# Fitting a minibinder to the helix and strand surface of MutT

This site on the DNA mismatch repair protein MutT from Stappiaceae poses a mixed chemical problem. A binder must cover an oily helix and the neighbouring strands while accommodating the charged side chains around them. Every structure and binding outcome here is computed, not measured.

Target sequence: MAFSYSGPDYRPSLLQSVLAMFRRPARLQIAALCHRMREGKVEVLLVTSKSTRRWILPKGWPILSRRAHRTAAIEAFEEAGVTGRVHKNPFASFSSYKGGEAGLKLRTEILVFLVDVESEAEEFPDSAERDVRWVSIKDAVRMTNEPGLIDVFRKLNHLYG

Starting 72-residue minibinder: NSDVTMDDFIDELKKALAKNPEARAFFESQENEQEPYIPLYILKAKNPGVSLKDFLDIVIEALAIRKREADQ

Predicted complex (target, then binder):
């Protein structure tokens, strides 16, 4: 797969990538990277997954008739009770590998949108099912075991500095 | 470098589809309009050195290929 490849020879590998999307559509989820400044430090918001209780970003399947950044806003509220400005352009993406047929893991592409958090609610649709925690970027890196999500957190850290 | 938003990407793809009946026919045969847009936008975003026009030309070619295969 010729990701980030640029130059005159990109066309054949990029064409193959597009062709693959229409024979075996990738599983896709949209995630919200909710962040805030607290005491001069950037914090990110994590939630626990419902079944495995792992620390993840709020995320969900694309919503028919909605743009992806709107899905990120919806998931941020439904899963974590936060509302804010959602950036229209994706911030990052990564692949996640989870259970599949006959024990093989299936690749899911996670598209990540930044959310500048403006308010928080204590009651929200998933409040009884999920723990919600604001953590430093350093702690977020330690709490996740997703290599691609670690790269997302490092990208955010580099941006802020 | 590119400031292509998802809204702009979708608009330009719709324009390209309107000019390319084979590609449009196959694209419209898909069940979920939102899902095809998102994976394509992700792929464009991962290839910032490819102009939007060049990327869309590749998408149109791929859709036309799939249409011809489906017609066989």
């Amino acid at each position: 797969m010729a990701f980030s490849y640029s130059g005159p020879d990109y066309r054949p590998s990029l064409l193959q990538s597009v062709l693959a999307m229409f024979r075996r559509p990738a599983r896709l989820q949209i995630a919200a990277l909710c962040h805030r400044m607290r005491e001069g430090k950037v914090e990110v918001l994590l939630v626990t997954s419902k079944s495995t209780r792992r620390w993840i970003l709020p995320k969900g399947w694309p919503i028919l008739s909605r743009r992806a950044h709107r899905t990120a806003a919806i998931e941020a509220f439904e899963e974590a009770g936060v509302t804010g400005r959602v950036h229209k352009n994706p911030f990052a993406s990564f692949s996640s590998y989870k259970g599949g047929e006959a024990g093989l893991k299936l690749r899911t592409e996670i598209l990540v949108f930044l959310v500048d958090v403006e308010s928080e609610a204590e009651e929200f649709p998933d409040s009884a099912e999920r723990d919600v925690r604001w953590v430093s970027i350093k702690d977020a890196v330690r709490m996740t075991n997703e290599p691609g999500l670690i790269d997302v957190f490092r990208k955010l850290n580099h941006l802020y500095g | 470098n590119s400031d292509v938003t998802m809204d702009d990407f979708i608009d330009e793809l719709k324009k390209a589809l309107a000019k390319n009946p084979e590609a449009r026919a196959f694209f419209e045969s898909q069940e979920n309009e939102q899902e095809p847009y998102i994976p394509l936008y992700i792929l464009k975003a991962k290839n910032p050195g490819v102009s939007l026009k060049d990327f869309l030309d590749i998408v149109i070619e791929a859709l036309a290929i799939r249409k011809r295969e489906a017609d066989q």

Initially, binder helix 4 lies along target Leu14, Leu15, Val18 and Leu19, while helix 3 reaches from target Met21 to the strands. Substitutions always refer to the binder, and each candidate is made from the best design so far and compared with it.

## 1. p.Leu40Phe

Binder Leu40, in helix 3, rests against target Val18 and Met21. The substitution is predicted to be advantageous and is carried forward. Phenylalanine keeps these partners and adds target Phe22, while binder Thr5, Met6 and Asp7 engage the target's Lys88–Asn89 loop. Binder Arg66 loses its hydrogen bond to the target backbone. The benefit may come from this wider adjustment as much as from the ring.

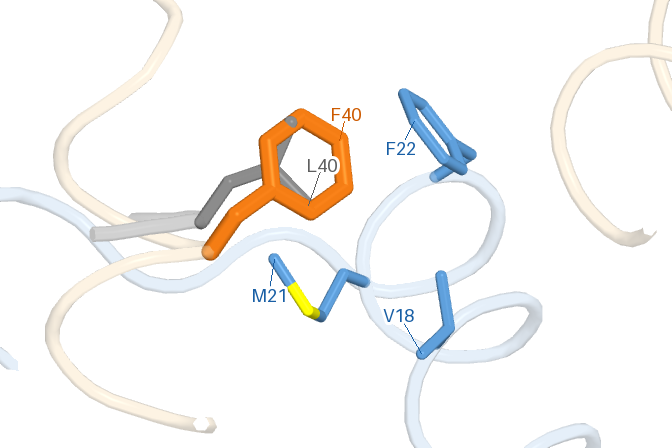
p.Leu40Phe, with the old side chain gray, the new one orange, and target Val18, Met21 and Phe22 blue. In every panel, a dashed line is a polar contact in that particular model; the description keeps to bonds found in a majority of the models.

## 2. p.Met6Leu

In helix 1, binder Met6 touches target Pro90 and makes a backbone hydrogen bond to target Asn89. Leucine is predicted to be severely damaging. No reliable binding arrangement emerges, perhaps because a branched side chain cannot follow methionine's longer, flexible path.

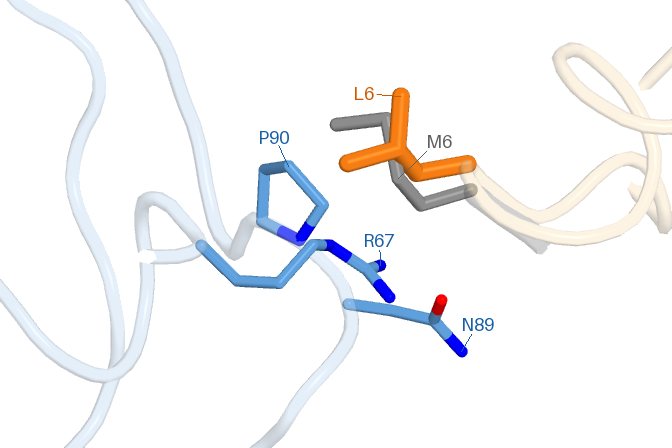
p.Met6Leu overlaid on the earlier pose, with target Arg67, Asn89 and Pro90.

## 3. p.Pro36Ser

Binder Pro36 sits early in helix 3 and has no persistent target partner. The prediction is that serine is highly damaging, leaving the binder's placement uncertain. Direct contacts do not explain this result.

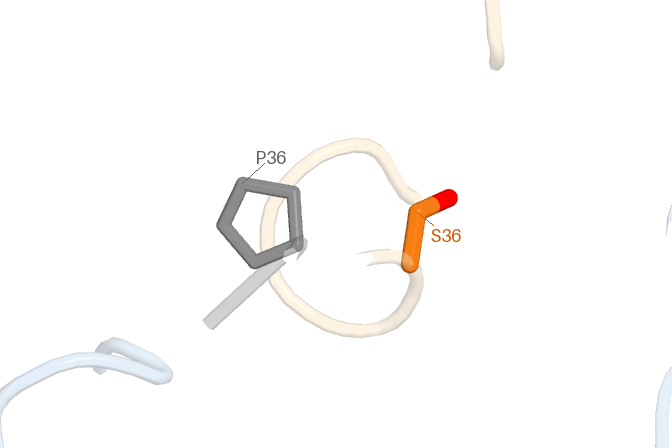
p.Pro36Ser, with no target residue near enough to draw.

## 4. p.Ile38Leu

From helix 3, binder Ile38 meets target strand residues Leu28 and Leu111. Its isomer is predicted to be strongly damaging, and the complex cannot be modelled confidently. Since hydrophobicity hardly changes, the position of the branch probably matters.

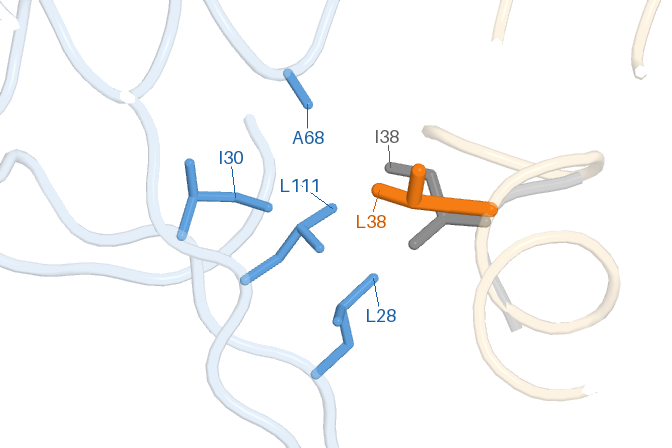
p.Ile38Leu beside target Leu28, Ile30, Ala68 and Leu111.

## 5. p.Met6Glu/p.Glu61Arg

Binder Met6 contacts target Asn89 and Pro90, while binder Glu61, in helix 4, forms a salt bridge with target Arg11 and leans on target Leu15. Together the substitutions are predicted to be very damaging.

Glu6 moves to target Arg67 and Ala68, and Arg61 only grazes target Leu15. Contacts appear around target Leu64, but the salt bridges to target Arg11 and Lys88 disappear. Reversing a charge near arginine and releasing the loop are both plausible costs, which this candidate cannot separate.

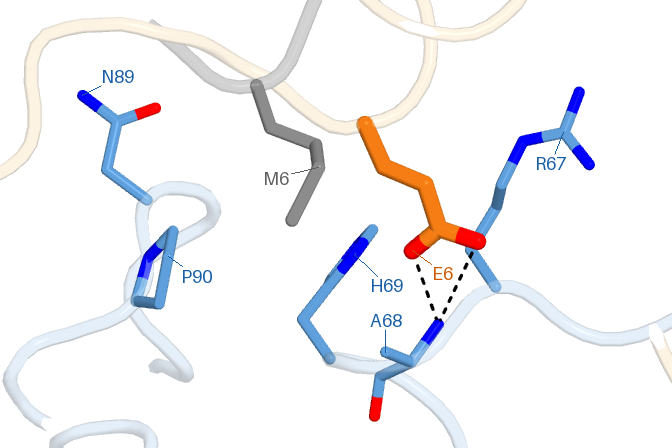
p.Met6Glu with target Arg67, Ala68, His69, Asn89 and Pro90.

## 6. p.Ile42Pro

Binder Ile42, within helix 3, lies against target Ser93 and Leu111. Proline here is predicted to be severely damaging, and no dependable pose results. It lacks a backbone amide hydrogen, so it may distort the helix as well as remove packing.

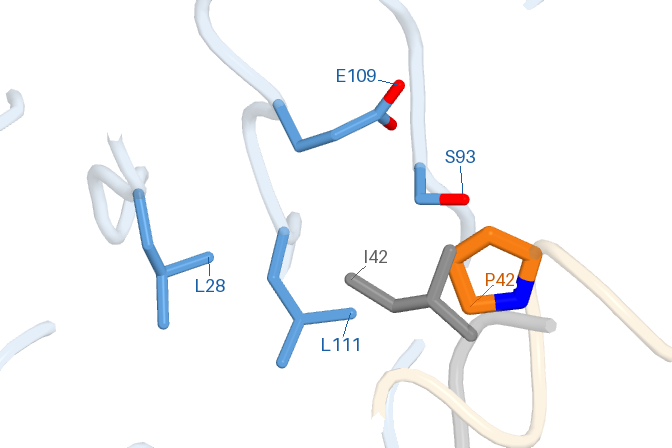
p.Ile42Pro placed on the earlier pose, with target Leu28, Ser93, Glu109 and Leu111.

## 7. p.Ile10Arg

Binder Ile10, in helix 1, only brushes target Arg67. A strongly damaging effect is predicted. Arginine finds no lasting partner and the binder shifts, although its Arg66 regains a hydrogen bond to the backbone of target Leu19. The new charge may be repelled by target Arg67 or disturb the binder's own packing.

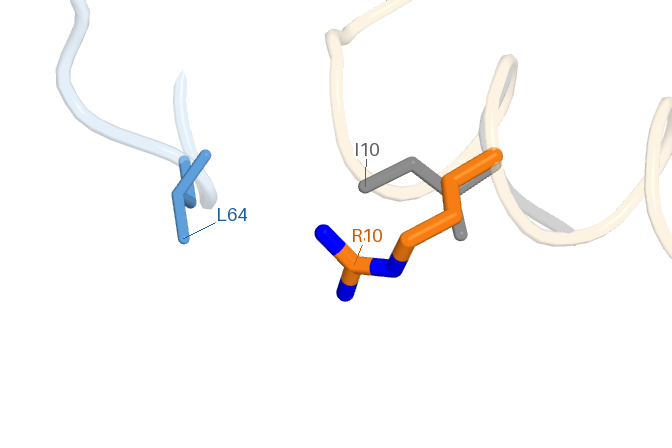
p.Ile10Arg near target Leu64, with the old binder overlaid on the new pose.

## 8. p.Leu43Trp

Binder Leu43, in helix 3, nestles against target Leu14, Ser17 and Val18. Tryptophan is predicted to be highly damaging. The binder has no convincing placement, which suggests that the indole is too bulky for this space between helices.

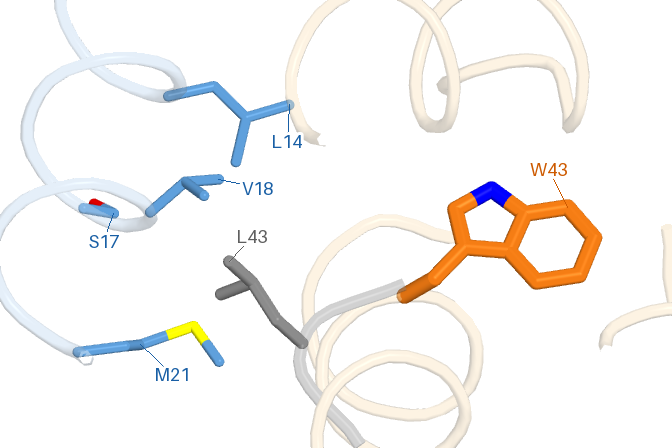
p.Leu43Trp superimposed on the earlier pose, with target Leu14, Ser17, Val18 and Met21.

## 9. p.Pro39Leu

Binder Pro39, also in helix 3, touches target Met21. Leucine is predicted to be advantageous, so this candidate becomes the best design so far. Leu39 reaches target Leu28 and Glu109. Binder Glu35 and Ile42 gain packing against those same residues, respectively, and binder Lys46 gains a hydrogen bond to target Ser95. A longer, helix-friendly side chain probably seats helix 3 better on the strands.

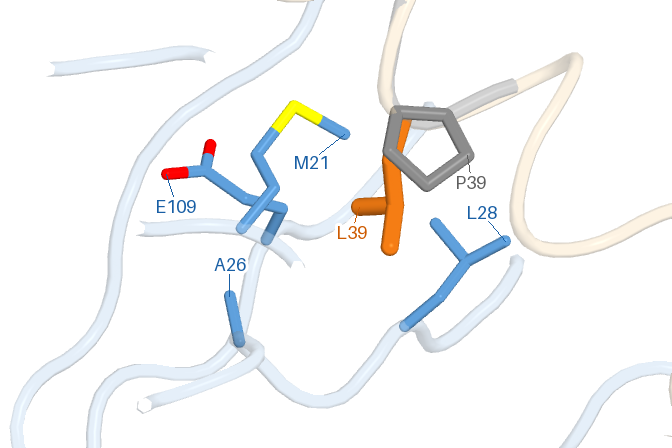
p.Pro39Leu among target Met21, Ala26, Leu28 and Glu109.

## 10. p.Thr5Ser/p.Pro36Ser

Binder Thr5, in the loop before helix 1, contacts target Asn89, while binder Pro36 has no regular partner. The pair is predicted to be advantageous, and both substitutions are kept.

Ser5 only skims target Asn89, Ser36 makes glancing contact with target Phe22, and binder Gln34 loses a hydrogen bond to the backbone of target Arg66. These changes do not account for the gain. Ser36 fares badly in candidate 3, so its effect seems to depend on context, possibly Ser5 or Leu39.

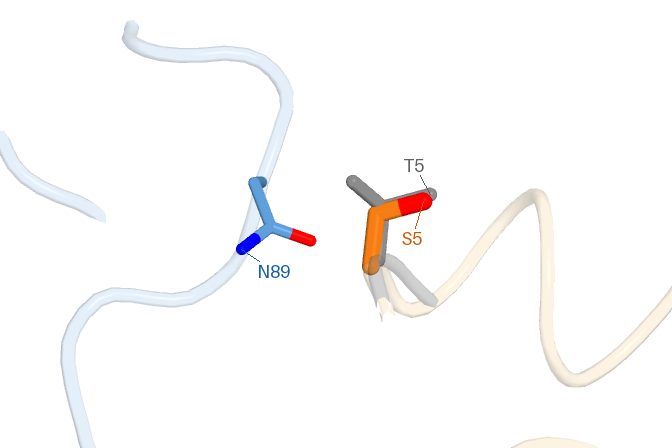
p.Thr5Ser next to target Asn89.

## 11. p.Lys46Tyr

Binder Lys46, in helix 3, forms a salt bridge with target Glu109 and a hydrogen bond with target Ser95, close to target Arg107. Replacing it is predicted to be very damaging. No trustworthy complex emerges, plausibly because a neutral, bulky ring cannot replace the charge pairing.

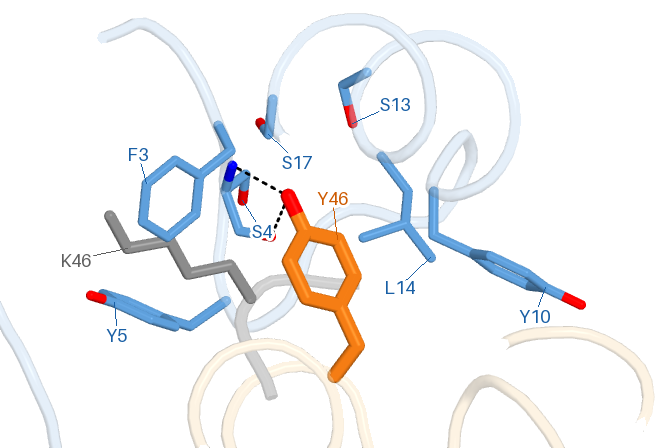
p.Lys46Tyr with target residues including Phe3, Tyr5, Tyr10 and Leu14.

## 12. p.Gln30Val/p.Ile42Phe

Binder loop residue Gln30 touches target Phe22, and binder Ile42 now covers target Ser93, Glu109 and Leu111. This combination is predicted to be severely damaging, with the pose unresolved. Phenylalanine may crowd the strands or valine may strain the loop, but neither effect is isolated.

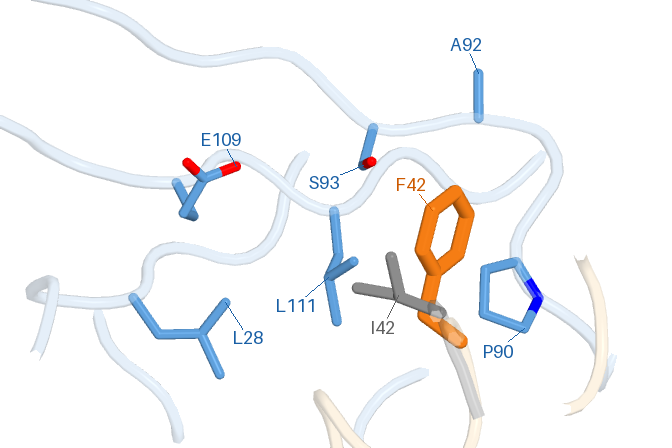
p.Ile42Phe facing target residues including Leu28, Ser93, Glu109 and Leu111.

## 13. p.Met6Glu

Binder Met6 now reaches target Leu111 as well as Asn89 and Pro90. Glutamate alone is predicted to be strongly damaging, and the binding geometry becomes uncertain. A carboxylate probably suits this nonpolar patch poorly. Taken with candidate 2, this suggests that both shape and polarity matter.

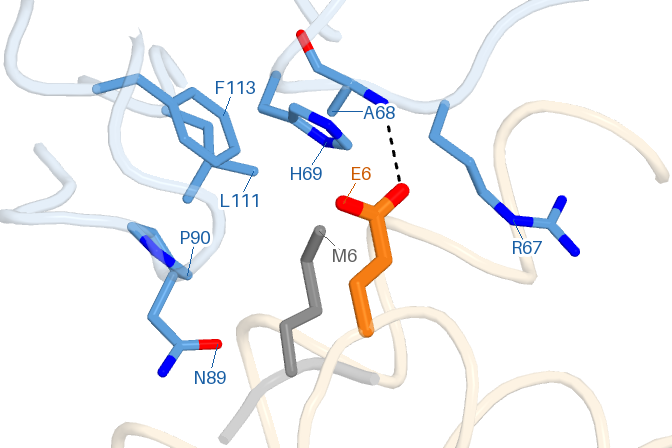
p.Met6Glu near target residues including Asn89, Pro90, Leu111 and Phe113.

## 14. p.Ile42Ala

Alanine shortens binder Ile42, which spans target Ser93, Glu109 and Leu111. The effect is predicted to be highly damaging, with no well-defined complex. A methyl group likely leaves too little packing against the strands, even though alanine favors helices.

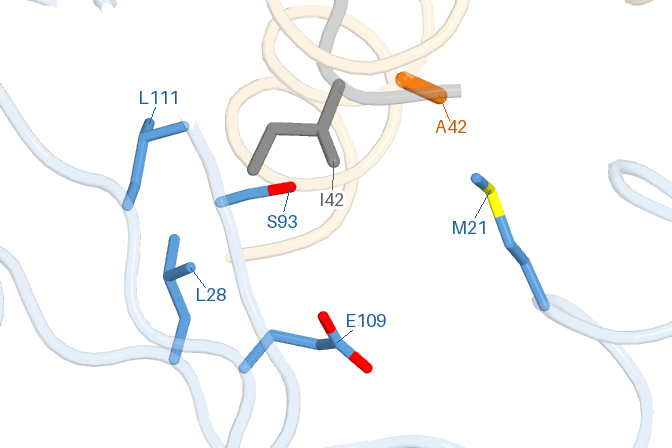
p.Ile42Ala with target Met21, Leu28, Ser93, Glu109 and Leu111.

## 15. p.Glu35Ala/p.Ile58Gly

Binder Glu35, in helix 3, contacts target Leu28 and Pro62. Binder Ile58, in helix 4, sits among target Tyr10, Arg11, Leu14 and Leu15. Shortening both is predicted to be very damaging, and no reliable placement remains. Glycine could empty a hydrophobic contact and loosen its helix, though losing Glu35 may also contribute.

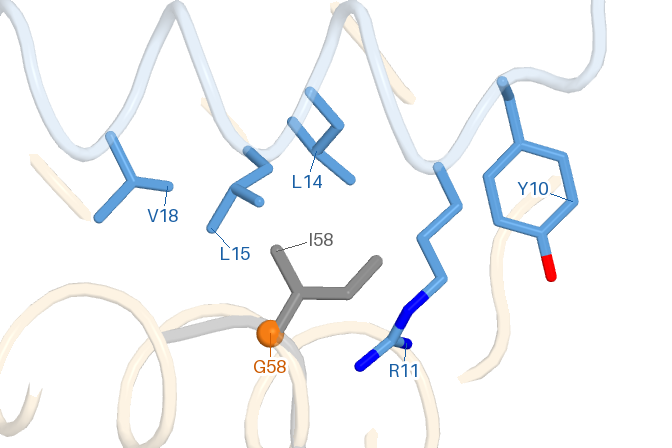
p.Ile58Gly overlaid on the earlier pose, with target Tyr10, Arg11, Leu14, Leu15 and Val18.

## 16. p.Phe40Leu

Binder Phe40 lies against target Val18, Met21 and Phe22. Restoring leucine is predicted to be advantageous, and the change is retained. Leu40 gives up target Val18 but keeps the others, while binder Phe27 gains target Phe22 and binder Leu39 gains target Met21. With Leu39 and Ser36 now nearby, the smaller side chain may let its neighbours settle closer, which could explain the contrast with candidate 1.

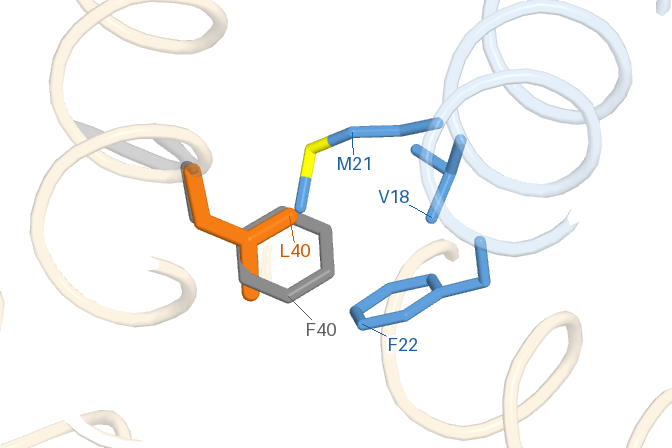
p.Phe40Leu beside target Val18, Met21 and Phe22.

## The resulting design

Candidate 16 is the best overall and differs from the start by p.Thr5Ser/p.Pro36Ser/p.Pro39Leu. Together these substitutions are predicted to be strongly advantageous, and the interface is modelled with confidence.

Final sequence: NSDVSMDDFIDELKKALAKNPEARAFFESQENEQESYILLYILKAKNPGVSLKDFLDIVIEALAIRKREADQ

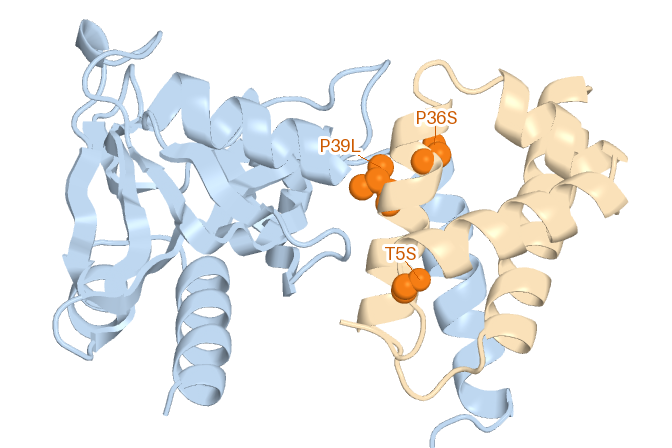
The final complex, with the target pale blue, the binder pale orange and side chains that differ from the start as orange spheres.

## What this target wants from a binder

The predictions favor medium-sized aliphatic side chains on binder helix 3. Ile38, Leu39 and Ile42 cover the target strands, while Leu40 and Leu43 meet the target helix. The preference between leucine and phenylalanine at position 40 depends on the surrounding design. Binder Phe26 and Phe27 gather at target Phe22, and Ile58 sits in helix 4's hydrophobic face, though none of these is tested alone.

At the edges, the models favor flexible, nonpolar binder Met6 beside target Pro90 and positive binder Lys46 opposite target Glu109. They also retain salt bridges from binder Asp7 to target Arg67 and Lys88, and from binder Glu61 to target Arg11.

The predictions argue against altered branching at binder position 38, proline or alanine at 42, tryptophan at 43, tyrosine at 46, leucine or glutamate at 6, and arginine at 10. Positions 36 and 40 suggest that a substitution is worth reassessing once its neighbours change.